# Tuning a minibinder against a phage Gp36 family protein

The target is a phage protein of the Gp36 family.

Target sequence: MSFITKEELKTVSTLEIVNLITGTEDSIVEDIIDESVELMENYLFQYYDTDTIFSAIGKARKKIVVRLLKKIVIHEIFVRRSRVMNQTVKDGYDEAIALLESAGTGEIKLDLPSKIVDSDGDGVPDKEVSFLKLGSNKNYPNHW

Starting binder sequence: SPLTLEEILDRIVEMVEQKVPNEEFVESVKEAAANIESKDELIPLGAFVAYLLSENEDISEETLQELAEAFIERLKAQ

The two are predicted to dock like this:
């Protein structure tokens, strides 16, 4: 058994703090985290390099990805571990899913590593990518 | 009468919105954790607190560790 140390808390995301507070022995929470990552991958894989996005660690992780994941994870913890749903948790989940749907369909573009598409199978990316840059210059404020 | 989990969660949101001092917030959360008897309620409470604090950079790392230790101790007592 390993516990997150004080030094790891200083360098880790809020998701790791959630693991510390809820206990490292609760496999349900770890399953929820893994399933939530898979859910996000399923929304994003069409246009985004999900392998690069979700292989990042620590401070290399994109803040928007961590923020969306936190909203999904906290919601699923309540669904599976509580008979009470909190409105802040529900609203955050609905917003996260709506954003993921918009990004996954190409309606908006998030500032995330883009997938290189090879539509003719020759190993060279095609040049269709630029028409999907709607919203590419928007700043997403980091507010709750 | 003791507060329900729902009432505790609503109070925590209110404390964050009103920006109560960190010491008052920590004391209130620790009191809530001490009064909850069920592991099934302690875990959502702890996760909710961690989630709200993750959006608030004003909380010190020592305060986060203190809260985490309090929840871990309560969960081990179950």
């Amino acid at each position: 058994m390993s516990f997150i140390t004080k030094e790891e808390l200083k360098t880790v995301s809020t998701l790791e703090i959630v693991n510390l507070i809820t206990g490292t022995e609760d496999s349900i929470v770890e399953d929820i985290i893994d399933e939530s990552v898979e859910l996000m991958e399923n929304y994003l894989f069409q246009y985004y390099d999900t392998d690069t996005i979700f292989s990042a660690i620590g401070k290399a992780r994109k803040k928007i990805v961590v923020r969306l994941l936190k909203k999904i994870v906290i919601h699923e913890i309540f669904v599976r571990r509580s008979r009470v749903m909190n409105q802040t948790v529900k609203d955050g989940y609905d917003e996260a899913i709506a954003l993921l749907e918009s990004a996954g369909t190409g309606e908006i573009k998030l500032d995330l590593p883009s997938k290189i598409v090879d539509s003719d199978g020759d190993g060279v990316p095609d040049k269709e990518v630029s028409f999907l840059k709607l919203g590419s210059n928007k700043n997403y404020p980091n507010h709750w | 009468s003791p507060l329900t989990l729902e009432e505790i969660l609503d109070r925590i949101v209110e404390m964050v919105e009103q920006k109560v001092p960190n010491e008052e917030f920590v004391e209130s959360v620790k009191e809530a954790a001490a009064n909850i008897e069920s592991k099934d309620e302690l875990i959502p409470l702890g996760a909710f607190v961690a989630y709200l604090l993750s959006e608030n950079e004003d909380i010190s790392e020592e305060t986060l560790q203190e809260l985490a230790e309090a929840f871990i101790e309560r969960l081990k007592a179950q």

Every structure and outcome here comes from comparing computed predictions, not from measurement.

## Step 1: Leu9→Glu

In predicted binding, Leu9→Glu loses to the parent sequence, the best design so far. Leu9, on the binder's first helix, rests against target Phe78, while the variant cannot be placed with confidence. A charged carboxylate is probably a poor partner for that aromatic ring, and leucine stays.

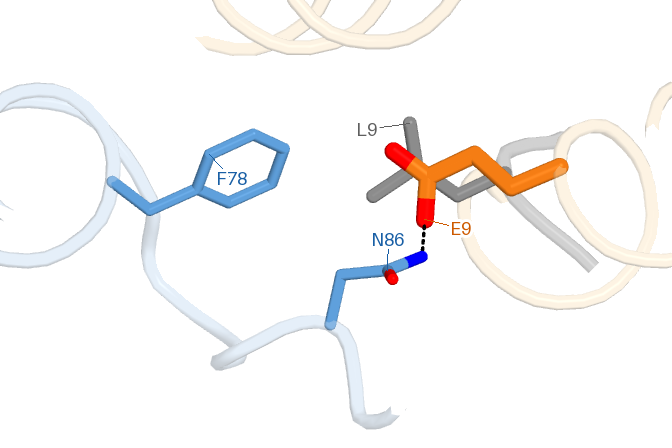
Leu9→Glu, with the old side chain in gray, the new one in orange, and target Phe78 and Asn86 in blue. Only one of the repeated predictions is pictured each time, with dashes for its possible hydrogen bonds; the text goes by what most predictions agree on, which may be fewer bonds.

## Step 2: Glu6→Leu and Phe48→Ile

With Glu6→Leu and Phe48→Ile, predicted binding deteriorates sharply. In the parent sequence, Glu6 touches target Val84, and Phe48, on helix 3, nestles against target Phe78, Asn86 and Val89. The variant has no reliable binding mode and is dropped. Isoleucine may leave the ring's space unfilled, though either mutation could be responsible.

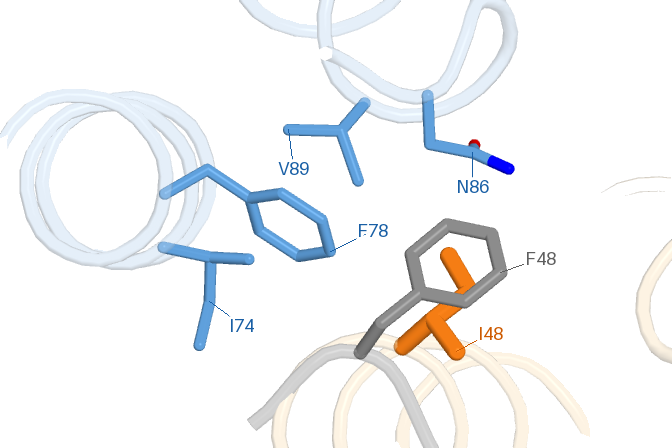
Phe48→Ile beside target Ile74, Phe78, Asn86 and Val89.

## Step 3: Ala47→Pro and Tyr51→Ile

The modelled affinity of the Ala47→Pro and Tyr51→Ile variant comes out far behind the parent sequence. Binder Ala47 normally meets target Ile77, while Tyr51 lies along target Lys70, Lys71 and Ile74 and hydrogen-bonds to Lys71.

No convincing complex emerges, so neither mutation is kept. Proline tends to disrupt helices, and isoleucine lacks tyrosine's reach and hydroxyl, making both plausible causes.

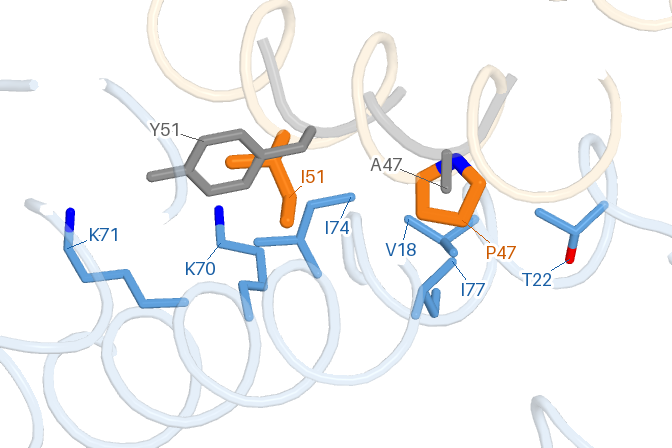
Ala47→Pro and Tyr51→Ile overlaid on the parent's pose, near target Lys70, Lys71, Ile74 and Ile77.

## Step 4: Ala50→Ile

When it comes to Ala50→Ile, computed binding gets better. The alanine on helix 3 reaches only target Ile17, whereas isoleucine also reaches Val18 and Ile21. Binder Ile72 gains a contact with target Ile21 too. The larger side chain seems to fill spare room along this hydrophobic target helix, and it joins the parent sequence.

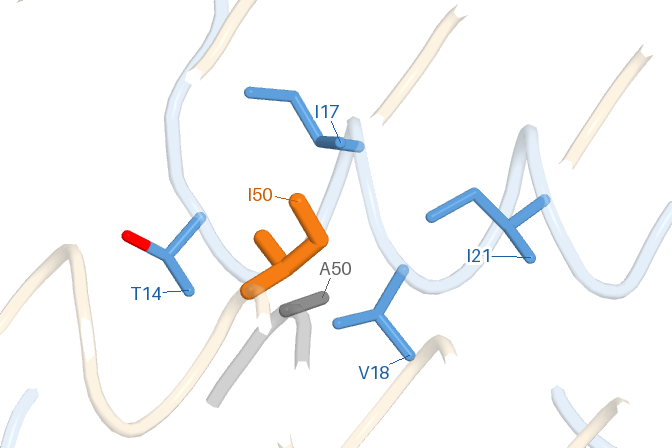
Ala50→Ile with target Thr14, Ile17, Val18 and Ile21.

## Step 5: Ile43→Phe and Leu75→Phe

There is reason to expect that Ile43→Phe with Leu75→Phe makes binding much weaker. Binder Ile43 sits against target Thr22, and Leu75, on helix 4, against target Ile21. With both rings present, the binder's position becomes uncertain. One or both may be too bulky here, and the pair is discarded.

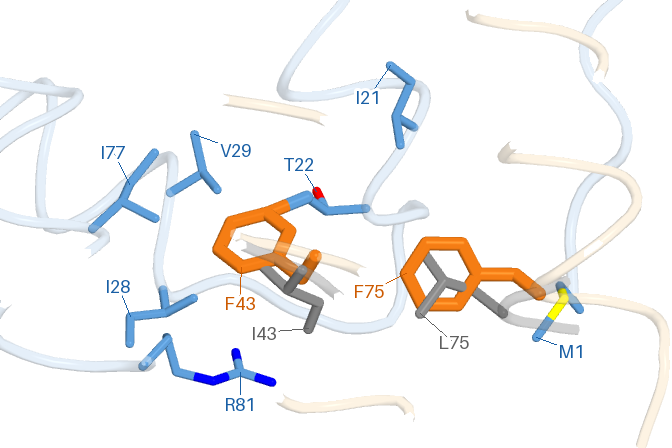
Ile43→Phe and Leu75→Phe among target residues including Ile21, Thr22, Ile77 and Arg81.

## Step 6: Asp40→Lys

Between Asp40→Lys and the parent sequence, the predicted advantage goes to the parent. Asp40, on binder helix 3, forms a salt bridge with target Arg81, which lysine only grazes. Elsewhere, binder Ala68 picks up target Ile17, while binder Pro44 loses target Ile77. Replacing an attraction with a like charge probably explains the setback, and the lysine is rejected.

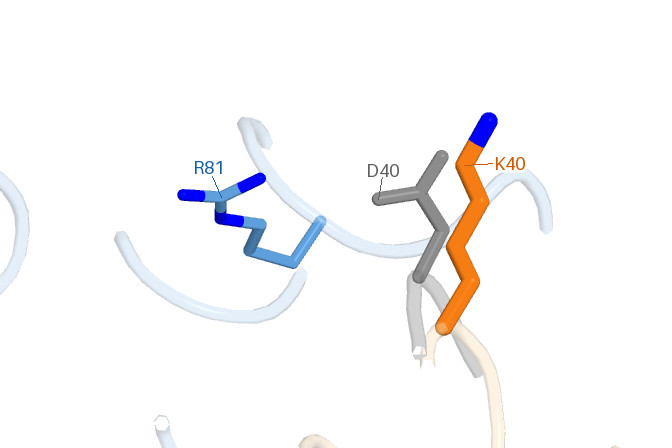
Asp40→Lys next to target Arg81.

## Step 7: Glu6→Met and Gln65→Val

For Glu6→Met with Gln65→Val, predicted binding persists about unchanged. Methionine touches target Val84 as glutamate does, and valine, on helix 4, keeps glutamine's contacts with target Lys6 and Leu9. Greasier side chains apparently add little when they only meet the same partners. The parent sequence stands.

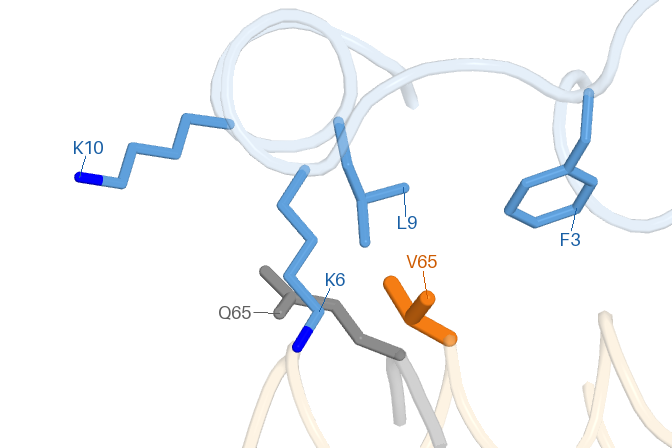
Gln65→Val with target Phe3, Lys6, Leu9 and Lys10.

## Step 8: Leu9→Arg

Set against the parent sequence, Leu9→Arg falls far behind in computed affinity. Binder Leu9 contacts target Phe78 and Asn86 in the current parent, but the arginine variant finds no dependable fit and is set aside. Both charges have now fared poorly here, suggesting that the site needs a nonpolar side chain.

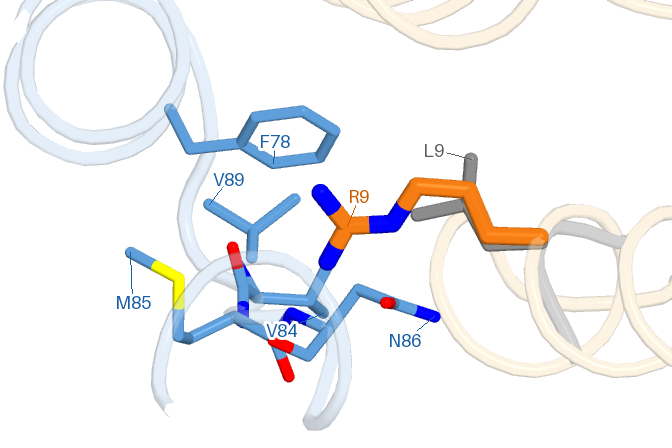
Leu9→Arg overlaid on the parent's pose, near target Phe78, Val84, Asn86 and Val89.

## Step 9: Ala47→Leu

With Ala47→Leu, modelled binding gets much worse. In the current parent, the small methyl group of Ala47 meets target Val18. The leucine variant's contacts cannot be trusted, but a likely explanation is that its bulk holds helix 3 away from the target. Alanine remains.

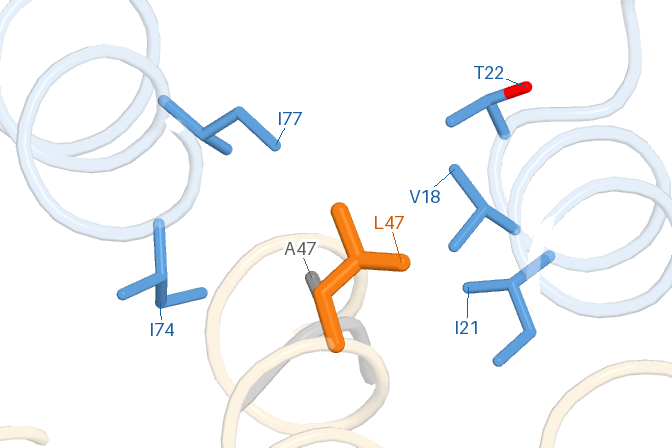
Ala47→Leu amid target Val18, Ile21, Thr22, Ile74 and Ile77.

## Step 10: Phe48→Tyr

Phe48→Tyr is expected to make binding far weaker. It adds only a hydroxyl to the ring that lies against target Phe78, Asn86 and Val89, yet the complex is no longer well defined. The site may lack room for that group, or a suitable hydrogen-bond partner. Phenylalanine is retained.

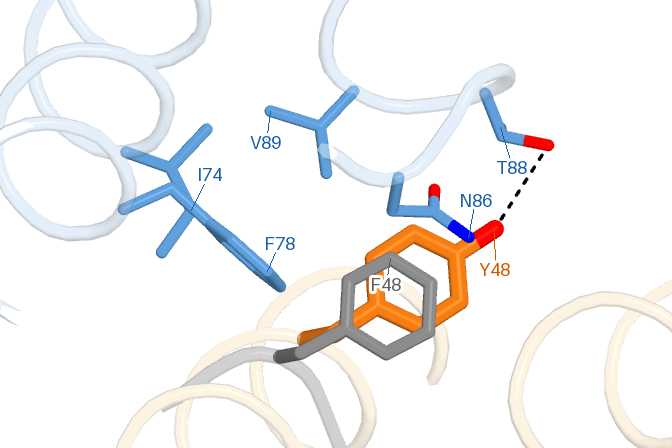
Phe48→Tyr with target Ile74, Phe78, Asn86, Thr88 and Val89.

## Step 11: Glu55→Val

Glu55→Val versus the parent sequence gives the parent a large predicted advantage. Glu55, on binder helix 3, makes a salt bridge with target Lys70, whereas the variant has no clear docking position. Valine cannot pair with a positive charge and is less comfortable in a helix, both of which may matter. Glutamate stays.

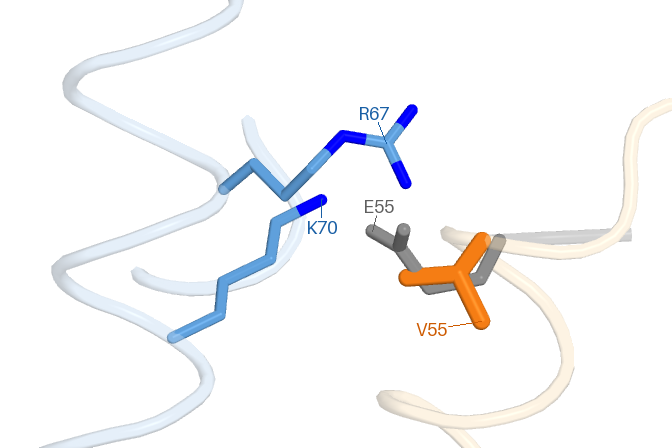
Glu55→Val near target Arg67 and Lys70.

## Step 12: Lys39→Arg and Pro44→Asp

For Lys39→Arg with Pro44→Asp, binding is predicted to deteriorate greatly. Binder Lys39 only brushes target Glu25, but Pro44 fits against target Ile77, Phe78, Arg81 and Ser82. The variant's placement is unreliable, and it is dropped. Putting a charge in the proline's partly hydrophobic niche seems the likelier problem, though the two effects are not separated.

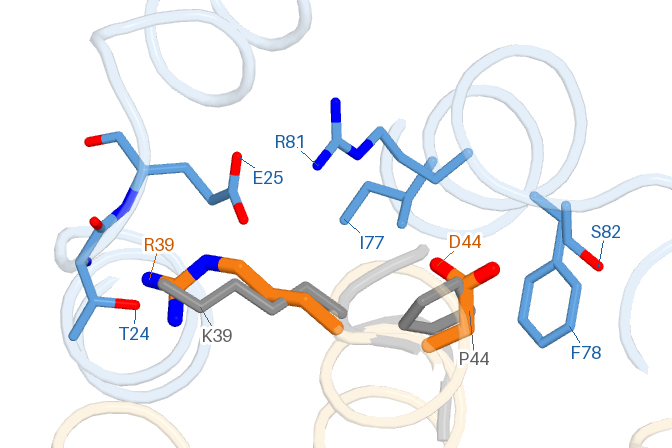
Lys39→Arg and Pro44→Asp overlaid on the parent's pose, near target Glu25, Ile77, Phe78, Arg81 and Ser82.

## Step 13: Asp40→Gln and Glu69→Leu

The computed affinity of the Asp40→Gln and Glu69→Leu variant comes out ahead. On helix 4, Glu69 hardly reaches target Ile4, whereas leucine settles against target Ile4, Thr5, Lys6 and Leu9. Meanwhile, Gln40 gives up the salt bridge to target Arg81, and binder Pro44 loses contact with target Ile77 and Arg81.

The new packing plausibly outweighs those losses, although neither mutation is tested alone. Both enter the parent sequence.

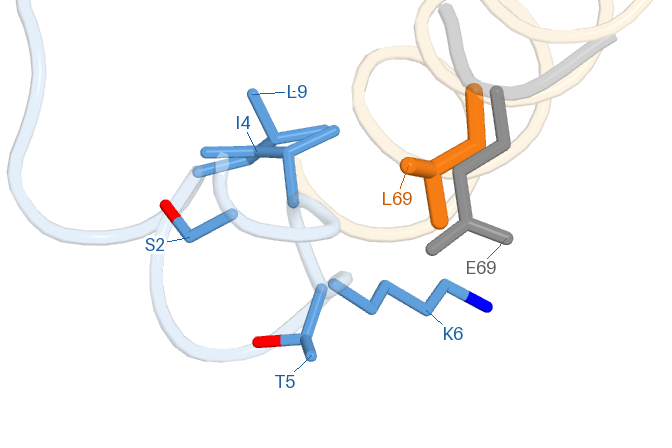
Glu69→Leu with target Ser2, Ile4, Thr5, Lys6 and Leu9.

## Step 14: Leu69→Arg and Leu75→Ala

As for Leu69→Arg with Leu75→Ala, predicted binding gets far worse. Arg69 leaves the patch around target Ile4 without finding a stable partner, while Ala75 still touches target Ile21. The binder shifts: its Ile50 trades target Ile21 for Thr14, its Ser54 loses target Thr14, and its Glu55 loses the salt bridge to target Lys70.

Reduced hydrophobic packing on helix 4 may therefore unsettle helix 3 as well. Neither mutation is kept.

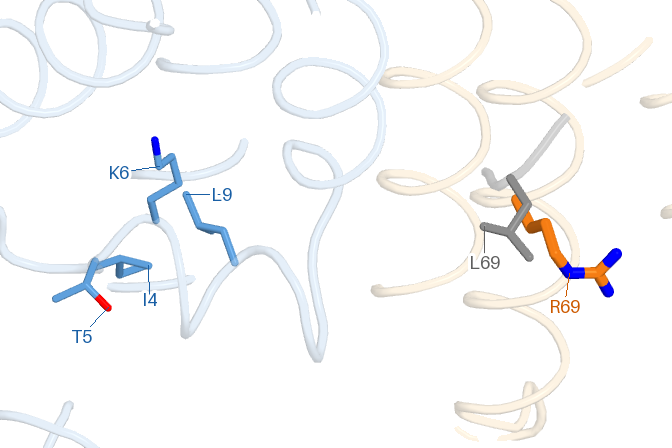
Leu69→Arg beside target Ile4, Thr5, Lys6 and Leu9.

## Step 15: Glu55→Thr and Gln65→Ile

We can expect Glu55→Thr with Gln65→Ile to make binding much weaker. In the parent sequence, Glu55 pairs with target Arg67 and Lys70, and Gln65 touches target Lys6, Leu9 and Lys10. The variant yields no trustworthy arrangement and is discarded. Losing the negative charge is the stronger suspect, since valine was harmful at position 55 but tolerated at position 65 in step 7.

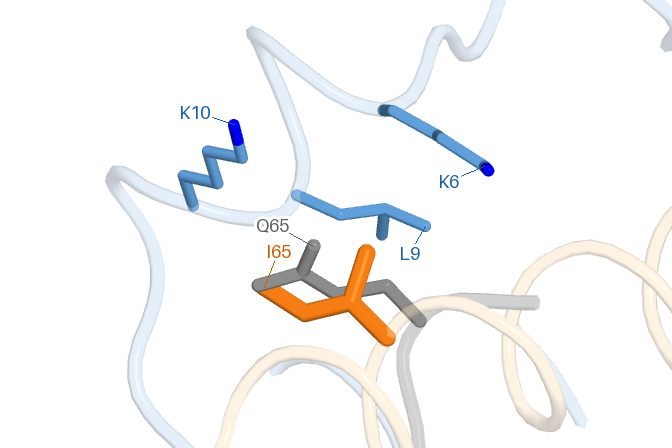
Gln65→Ile with target Lys6, Leu9 and Lys10.

## Step 16: Leu5→Tyr

Against the parent sequence, Leu5→Tyr has the advantage in predicted binding. Leu5, on helix 1, contacts Val84 in a target loop. Tyrosine keeps that contact and also leans on target Ser82, forming a hydrogen bond with it. Binder Glu41 gains a salt bridge to target Arg83, and binder Pro44 regains target Arg81.

A ring with a polar tip appears to suit this partly polar loop, and the mutation is carried forward.

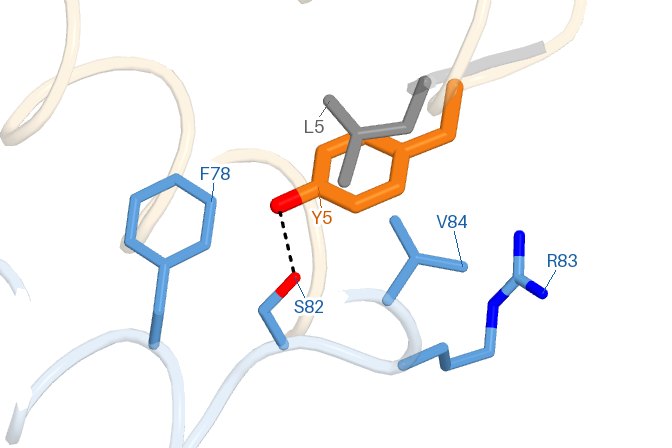
Leu5→Tyr near target Phe78, Ser82, Arg83 and Val84.

## Step 17: Ala47→Val

For Ala47→Val, modelled binding deteriorates severely. Alanine touches target Ile77, and valine reaches target Val18 and Ile74 as well. However, binder Tyr5 stops packing against target Ser82, binder Leu9 loses target Phe78, and binder Lys39 loses its salt bridge to target Glu25.

Valine probably acts as a wedge, gaining local contacts at the expense of the wider fit, which agrees with the leucine result. Alanine stays.

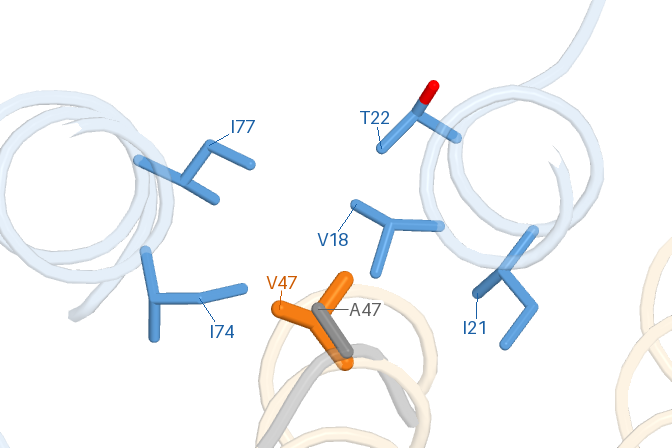
Ala47→Val amid target Val18, Ile21, Thr22, Ile74 and Ile77.

## What this target wants from a binder

The best design is the one from step 16. It carries Leu5→Tyr, Asp40→Gln, Ala50→Ile and Glu69→Leu, has a confidently modelled interface, and is predicted to bind far better than the start.

Final binder sequence: SPLTYEEILDRIVEMVEQKVPNEEFVESVKEAAANIESKQELIPLGAFVIYLLSENEDISEETLQELALAFIERLKAQ

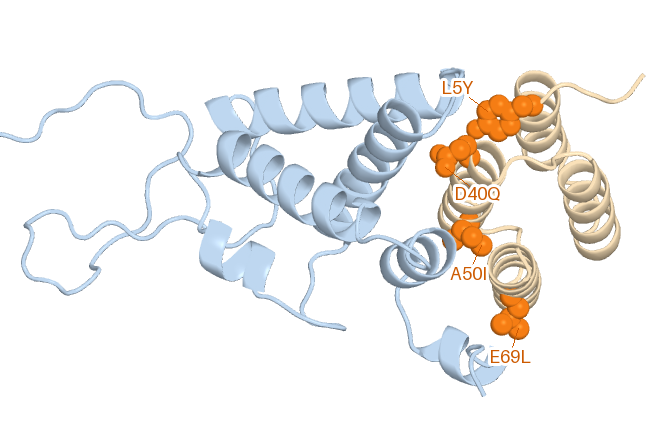
The whole final complex, with the target in pale blue, the binder in pale orange, and side chains that differ from the start as orange spheres.

The predictions favor a close-fitting helix 3 at the center of the interface. That means a small alanine at binder position 47, phenylalanine at 48 against target Phe78 and Val89, a larger hydrophobe such as isoleucine at 50 against target Ile17 and Val18, and glutamate at 55 facing target Lys70. Binder Ile43, Pro44, Tyr51 and Leu75 also look worth keeping, though each was changed only as part of a pair.

On the flanking helices, the predictions favor tyrosine at binder position 5 for target Ser82, a nonpolar residue at 9 for target Phe78, and probably leucine at 69 for the patch around target Ile4. Binder positions 6 and 65 seem more forgiving, and position 40 can be neutral, at least alongside Leu69.

They argue against extra bulk at binder position 47, a hydroxyl on the ring at 48, either charge at 9, a positive charge at 40, and removing the acid at 55. Size has to be judged site by site: enlarging Ala50 improves predicted binding, while enlarging Ala47, one helical turn away, badly weakens it.